The target is 7,8-dihydroneopterin aldolase from an Armatimonadota bacterium: MNTSIDCLQRIEGVVPIHTDRIIIKGMQFYGHHGCTPSERKLGQQIIVDVAMSLDLSRAGESDSLRHTVNYVSVYELVRESVTENQYRLIESLAARIADSILRNFKAVNSVDVEVRKVNPPVGGIVDWVAVQMTRKREDSI

The starting design is an 83-residue minibinder: GLSPEERIRALLKANGIEIKQIKLYKDEDGQLNHVVLAERDKAKIPGKKWAVLAIEFDPNGKMTVFMADMPEADAKAKFAEFN

A model of the two together, with the target as the first chain:
């Protein structure tokens, strides 16, 4: 048990700090991203994970879709970003996904994005390479 | 040393990837590179047990491997695109 966590959960007229999340893991796409013509010509599997931090208490109480983020809509946004664009770097793809989620889903306070190349162009066979990126809404205080 | 093709076959065998066809193709710069139609012993991605690989060697013999997993029909079609 971490004493710091217990101290943060103490209520003295202050709302506890906690992070509810909606997670979409393992979204699989075929993309033509990469730095070289051969990589872009062949294409490859791109796997995206998204975790969105937001307050889910209202949705949990109301049972209303209006009080949450529709994860089907997030999936479609991610799919469009991966399949209808080409980037040289998966860092750029990850950044665009994160920024697009924040722009299109105002309830999301922060988003974690992981983009995986399951067959990175190295001198051998590896399971994958990935970039992980966090973006937070700039107007939070 | 091993020839380029021998290195490709050794790499793929060591990684549980069965070569179905291998050929040379000419890239946009006129360089001859290898393209491989292959099948994994165990699918890395459900439903995508086949693969196409493009394998390039620089003048010093440094190998770069490009690989895409896909269903059999897609892999065969993609492989046929390389000439």
């Amino acid at each position: 048990m971490n004493t710091s966590i217990d101290c943060l959960q103490r209520i003295e007229g202050v709302v506890p700090i906690h992070t509810d999340r909606i997670i979409i893991k393992g979204m699989q796409f075929y993309g033509h991203h990469g730095c070289t013509p051969s990589e872009r010509k062949l294409g490859q599997q791109i796997i995206v994970d998204v975790a969105m931090s937001l307050d889910l208490s209202r949705a949990g109480e109301s049972d209303s879709l209006r009080h949450t983020v529709n994860y089907v809509s997030v999936y479609e946004l991610v799919r469009e970003s991966v399949t209808e664009n080409q980037y040289r770097l998966i860092e750029s793809l990850a950044a665009r996904i994160a920024d697009s989620i924040l722009r299109n889903f105002k309830a999301v306070n922060s988003v974690d994005v992981e983009v995986r190349k399951v067959n990175p162009p190295v001198g051998g066979i590896v399971d994958w390479v990935a970039v992980q990126m966090t973006r937070k809404r700039e107007d939070s205080i | 040393g091993l020839s380029p093709e021998e290195r490709i076959r050794a790499l793929l065998k060591a990684n549980g990837i069965e070569i179905k066809q291998i050929k040379l193709y000419k890239d946009e710069d006129g360089q001859l590179n290898h393209v491989v139609l292959a099948e994994r012993d165990k699918a890395k991605i459900p439903g995508k047990k086949w693969a196409v690989l493009a394998i390039e060697f620089d003048p010093n013999g440094k190998m770069t491997v490009f690989m895409a997993d896909m269903p059999e029909a897609d892999a065969k079609a993609k492989f046929a695109e390389f000439n």

The site takes in a target helix bearing Ser38, Glu39 and Leu42, strand residues including Tyr30 and Gln45, and the loop from Asn119 to Asp127. The binder lays its fourth strand across this surface, while its first helix meets target Ile125. All structures and effects on binding here are computational predictions, not measurements.

## Lys44Glu

Binder Lys44, in a loop, hydrogen-bonds to target Asn119 and the backbone of Val118, Val126 and Asp127. Here's what Lys44Glu does to this binder: it keeps predicted affinity about the same. Glutamate gives up those bonds and sits near the like charge of target Asp127. New hydrogen bonds from binder Lys78 and Glu81 to target Lys41 may compensate. The starting design remains the current lead.

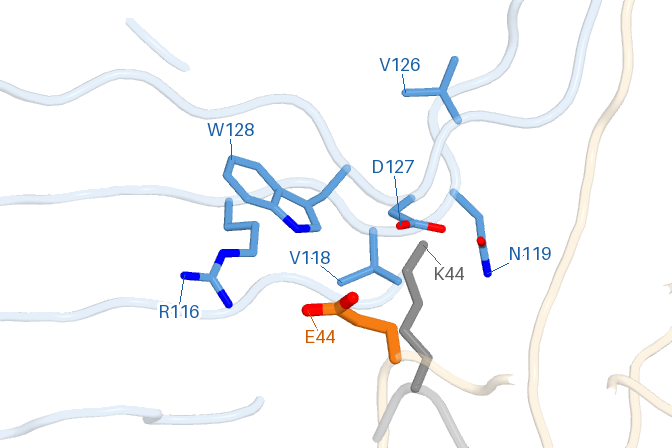
Lys44Glu, with the old side chain gray, the new one orange, and target residues including Asn119 and Asp127 blue. In every panel, a dashed line is a polar contact in that particular model; the text follows the consensus of the predictions, so the two can differ.

## Phe66Val

On the binder's fourth strand, Phe66 rests against target Ser38, Glu39 and Pro121. It would seem that Phe66Val leaves predicted affinity lower. The variant cannot be placed reliably on the target, so its contacts are unknown, but valine is plausibly a poor substitute for the broad ring.

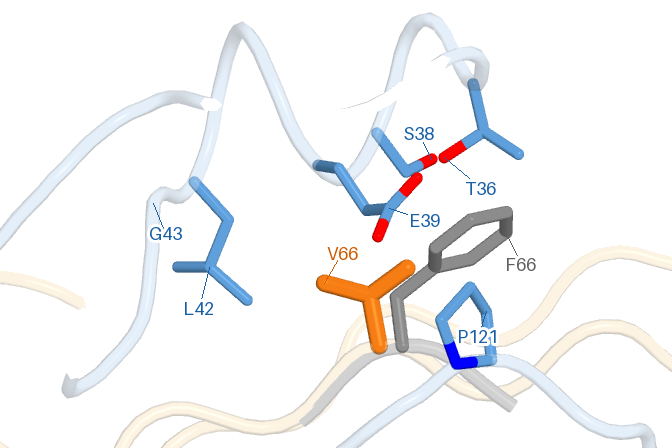
Phe66Val beside target Ser38, Glu39 and Pro121.

## Lys48Arg

Binder loop residue Lys48 hydrogen-bonds to target Gln45. The Lys48Arg variant is predicted to bind about equally well. Arginine only grazes target Gln28, Tyr30 and Gln45, which suggests that the original bond contributes little. The edit is not kept.

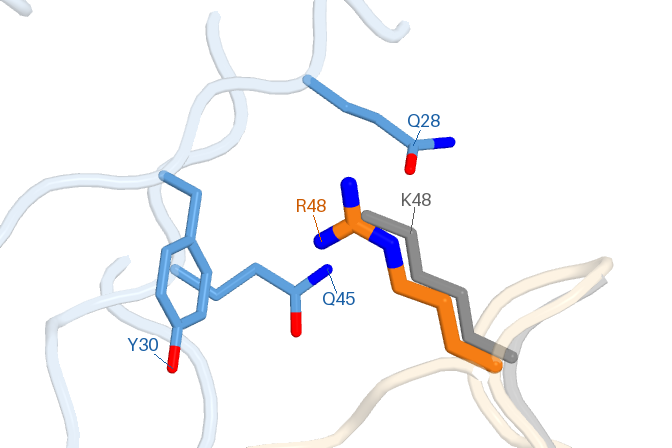
Lys48Arg near target Gln28, Tyr30 and Gln45.

## Ile17Tyr/Phe66Leu/Ala68Ser/Asp69Tyr

Ile17, on the binder's first strand, touches target Ile125. On the fourth, Phe66 meets target Ser38, Glu39 and Pro121, Ala68 meets target Tyr30 and Leu42, and Asp69 bonds to target Asn119. Here's what these edits do together: they sharply lower predicted affinity. No dependable bound structure emerges. Disruption of the fourth strand is a likely cause, though no single edit can be blamed.

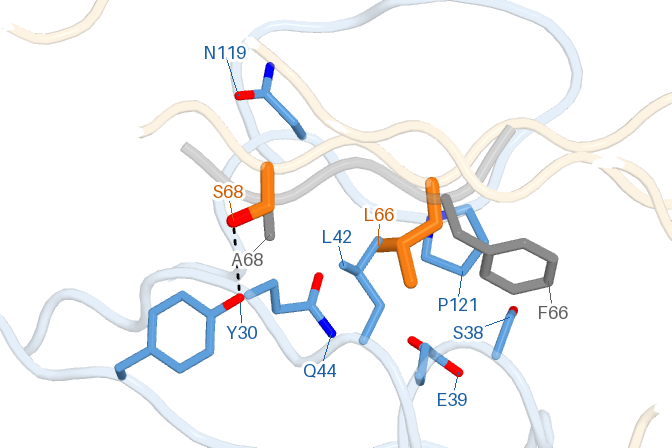
Phe66Leu and Ala68Ser among target Tyr30, Ser38, Leu42 and Pro121.

## Ala54Leu

Ala54, on the binder's third strand, only just reaches target Leu42. It would seem that Ala54Leu leaves computed affinity higher. Leucine fits against target Ser38 and Leu42, probably burying nonpolar surface that alanine leaves open. Binder Lys44 also trades two bonds to the target backbone for a salt bridge with target Asp127. This variant becomes the current lead.

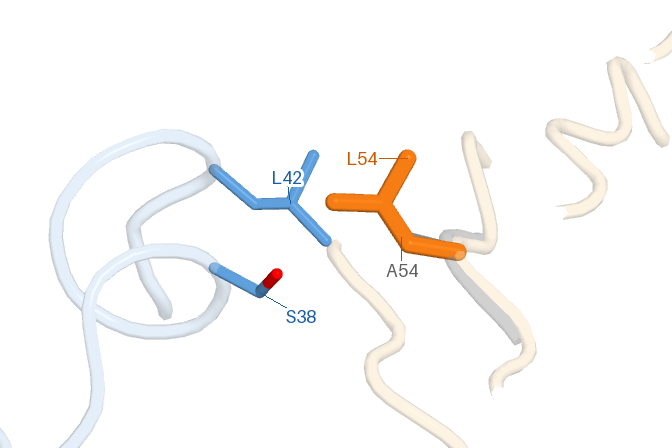
Ala54Leu beside target Ser38 and Leu42.

## Asp69Asn

Binder Asp69 hydrogen-bonds from the fourth strand to target Asn119. The Asp69Asn variant is expected to bind far worse than the current lead. Asparagine keeps that bond, but the backbone bond from binder Met67 to target Asn119 disappears. Since the side chains are similar in shape, the negative charge may help organize this region, where binder Arg40 and Lys44 also lie.

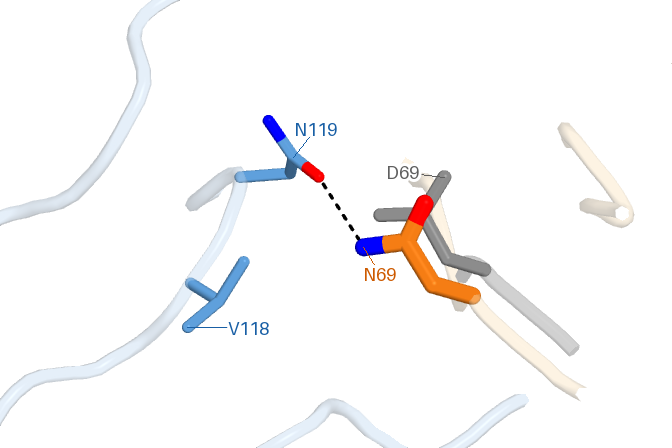
Asp69Asn beside target Val118 and Asn119.

## Asp41Lys

Binder loop residue Asp41 has no lasting contact with the target. Here's what Asp41Lys does: it leaves predicted affinity essentially unchanged. Lysine finds no partner on the target either, which probably explains why reversing the charge is tolerated. The current lead stands.

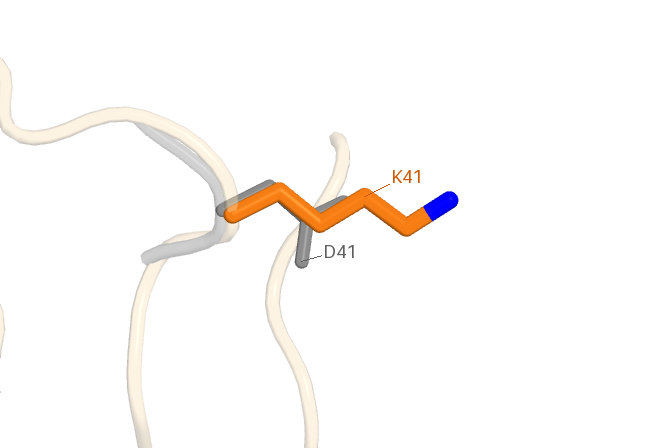
Asp41Lys, with no target residue close enough to draw.

## Lys48Leu

Binder Lys48 still offers its hydrogen bond to target Gln45. It would seem that Lys48Leu raises modelled affinity. Leucine lies against that glutamine, while binder Asp69 gains a backbone hydrogen bond to it and binder Met70 reaches target Tyr30. Unlike lysine or arginine, a shorter, uncharged side chain may let the fourth strand settle closer. The edit joins Ala54Leu in the current lead.

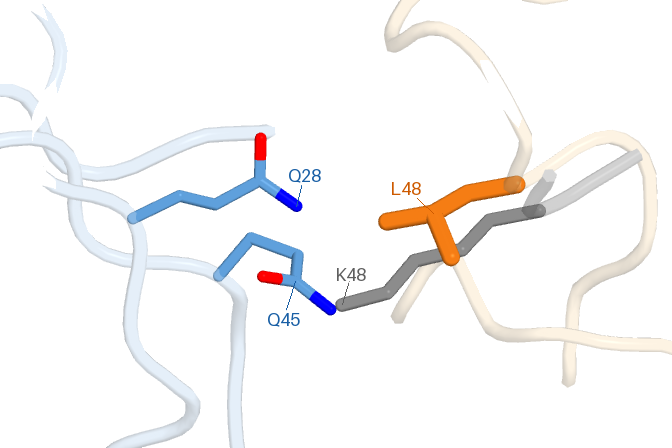
Lys48Leu near target Gln28 and Gln45.

## Val65Pro

Val65, on the binder's fourth strand, pairs backbone to backbone with target Val122. The Val65Pro variant binds far worse, according to the prediction. Proline makes no stable target contact, and binder Thr64 loses target Pro121, although binder Phe66 gains neighbours. Proline lacks an amide hydrogen and suits strands poorly, so broken backbone pairing is the likely cause.

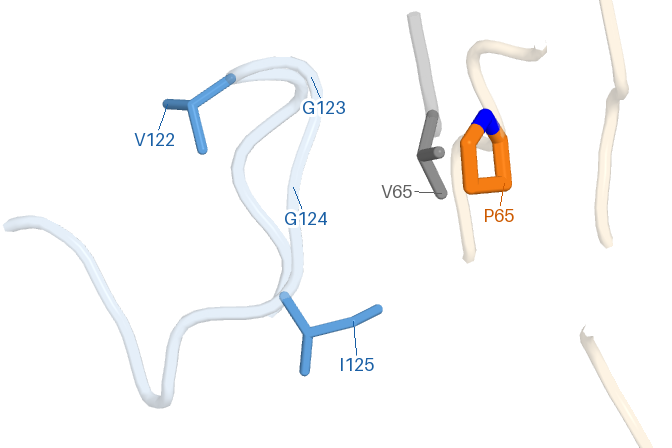
Val65Pro beside target Val122 through Ile125.

## Phe79Arg

Phe79, in the binder's second helix, does not consistently touch the target. Here's what Phe79Arg does: it holds computed affinity about level. Arginine does not engage the target either, and a regained contact between binder Phe82 and target Leu42 brings no evident benefit. The edit is set aside.

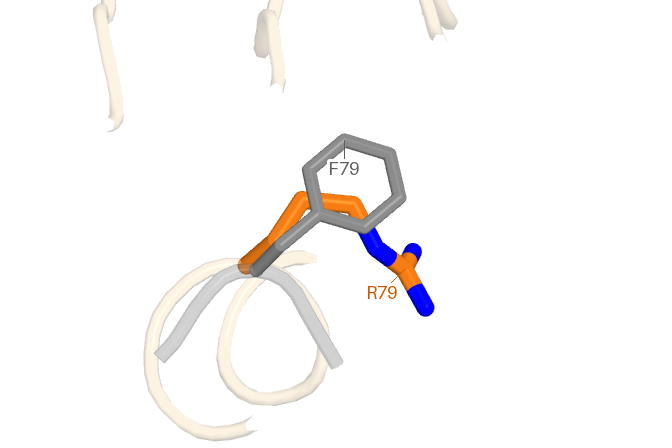
Phe79Arg, with no target residue within drawing range.

## Ile55Val

Ile55, on the binder's third strand, has no regular target partner. It would seem that Ile55Val leaves predicted affinity where it was. Valine has none either, and presumably supports the strand just as well, being similarly branched. The current lead is unchanged.

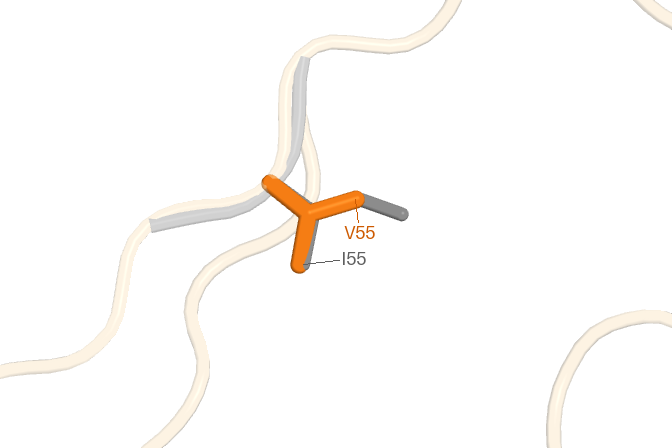
Ile55Val, with no target residue near enough to show.

## Phe66Ser

The ring of binder Phe66 covers target Ser38, Glu39 and Pro121. The Phe66Ser variant is predicted to bind worse. Serine only brushes these residues and target Leu42, while binder Thr64 and Met70 lose target Pro121 and Tyr30, respectively. A small polar group probably leaves the space underfilled and loosens the strand.

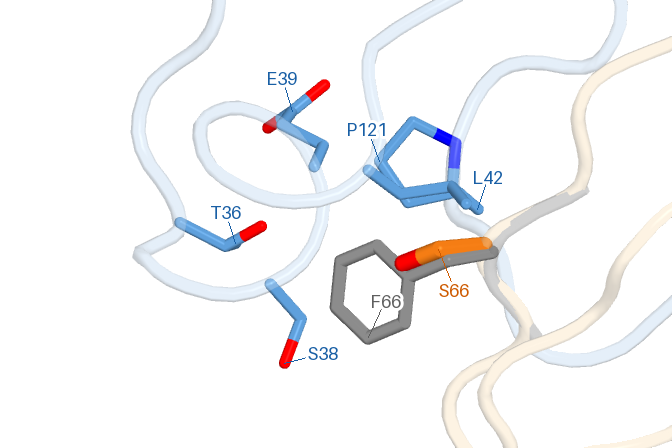
Phe66Ser among target Ser38, Glu39, Leu42 and Pro121.

## Ile45Ser/Thr64Tyr/Val65Met/Asp69Tyr

Binder loop residue Ile45 touches target Gln45 and Val118. On the fourth strand, Thr64 meets target Pro121, Val65 pairs with target Val122, and Asp69 bonds to target Gln45 and Asn119. Here's what the combination does: it greatly lowers predicted affinity. The model finds no trustworthy placement. Losing Asp69 may contribute, given the Asp69Asn result, but the effects cannot be separated.

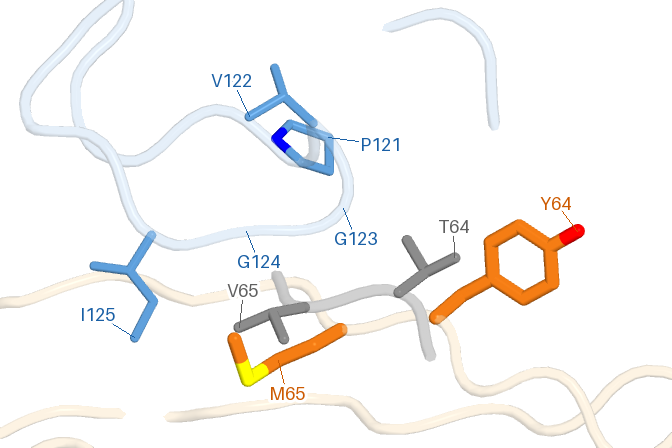
Val65Met and Thr64Tyr beside target Pro121 through Ile125.

## Phe66Met

Methionine now replaces the binder ring that meets target Ser38, Glu39 and Pro121. It would seem that Phe66Met leaves computed affinity much lower. Methionine keeps those neighbours and adds target Leu42 and Gln44, but binder Asp69 loses its backbone bond to target Gln45, and binder Leu11 leaves target Gly124. With valine and serine also scoring below it, phenylalanine's flat, rigid shape seems to matter more than how many residues a side chain reaches.

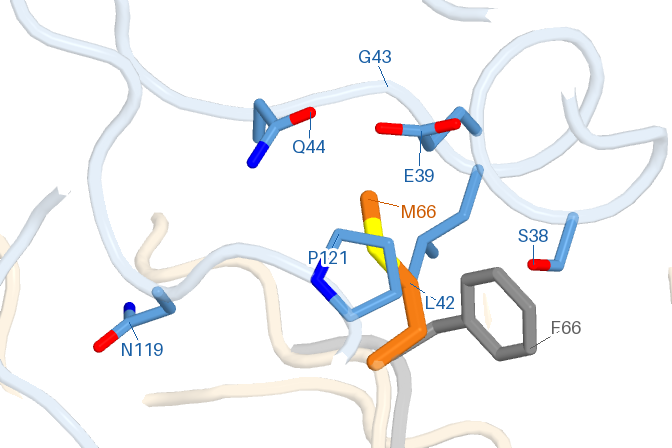
Phe66Met among target Ser38, Glu39, Leu42, Gln44 and Pro121.

## Leu12Val

Leu12, in the binder's first helix, lightly contacts target Ile125. The Leu12Val variant is expected to bind about equally well. Valine loses that contact and binder Leu11 loses target Gly124, while binder Met67 and Phe82 pick up target Ile125 and Leu42. These shifts may cancel, and the edit is not kept.

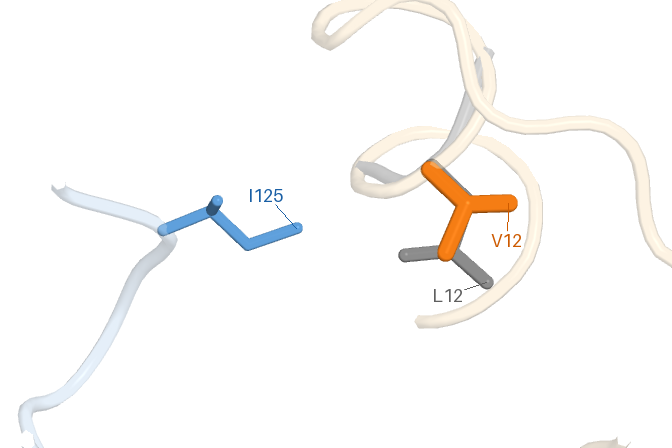
Leu12Val near target Ile125.

## Ala68Ser

Ala68, on the binder's fourth strand, nestles against target Tyr30 and Leu42. Here's what Ala68Ser does: it lowers predicted affinity. Serine still touches target Leu42 and forms hydrogen bonds to target Tyr30 and the Gly43 backbone. Those bonds may not repay the cost of stripping water from its hydroxyl, and alanine stays.

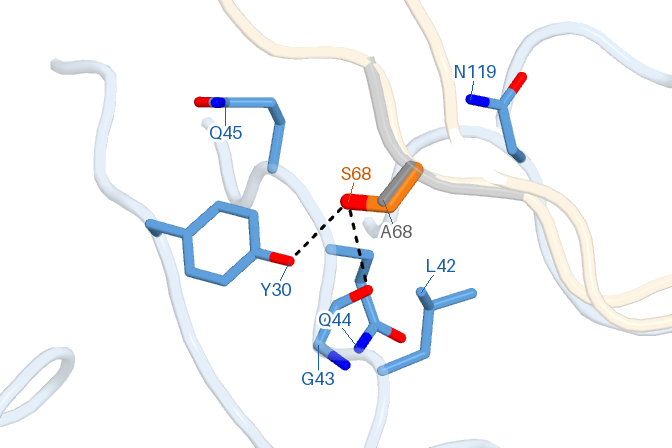
Ala68Ser among target Tyr30, Leu42 and Gly43.

## Lys42Glu/Leu53Val/Ile55Val/Phe82Tyr

In the binder, loop residue Lys42 and third-strand residues Leu53 and Ile55 lack persistent target contacts, while Phe82, in the terminal loop, leans on target Lys41. It would seem that these edits together leave predicted affinity higher. Tyr82 only skims target Lys41 and Leu42, the other three remain unengaged, and binder Leu11 loses target Gly124. The contacts do not explain the gain, and only Ile55Val has been tried alone, with little effect. All four enter the current lead.

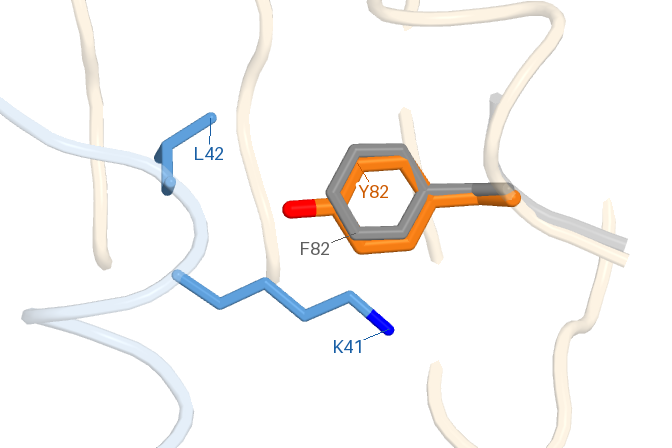
Phe82Tyr beside target Lys41 and Leu42.

## Asp29Glu

Binder loop residue Asp29 makes no sustained target contact. The Asp29Glu variant is predicted to bind about as well as the current lead. Glutamate keeps the charge and likewise stays off the target, so the interface probably changes little. The edit is not kept.

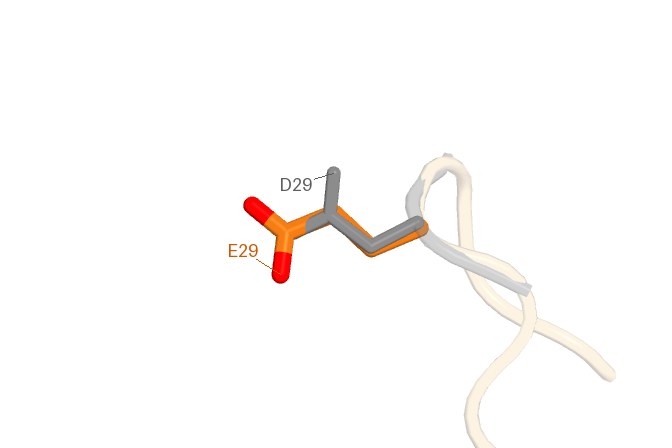
Asp29Glu, with no target residue close enough to appear.

## The final design and its interface

The best design carries Ala54Leu, Lys48Leu and Lys42Glu/Leu53Val/Ile55Val/Phe82Tyr. Its interface is modelled with confidence, and it is predicted to bind far better than the start.

Its sequence is: GLSPEERIRALLKANGIEIKQIKLYKDEDGQLNHVVLAERDEAKIPGLKWAVVLVEFDPNGKMTVFMADMPEADAKAKFAEYN

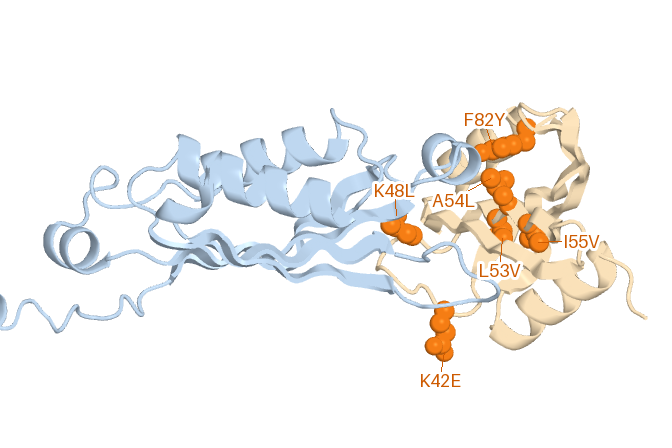
The final complex, with the target pale blue, the binder pale orange, and side chains that differ from the start as orange spheres.

The predictions favor a binder anchored by its fourth strand. Position 65 needs a backbone able to pair with target Val122, and position 66 does best with phenylalanine against target Ser38, Glu39 and Pro121. Small, nonpolar Ala68 suits target Tyr30 and Leu42, while charged Asp69 and the Met67 backbone engage target Asn119.

Around that strand, the predictions favor leucine at binder position 54 against target Leu42, and at 48 against target Gln45. They tolerate the charge changes tried at binder positions 41, 44 and 79. They argue against proline at 65, smaller or more flexible replacements at 66, serine at 68, and even the conservative asparagine at 69.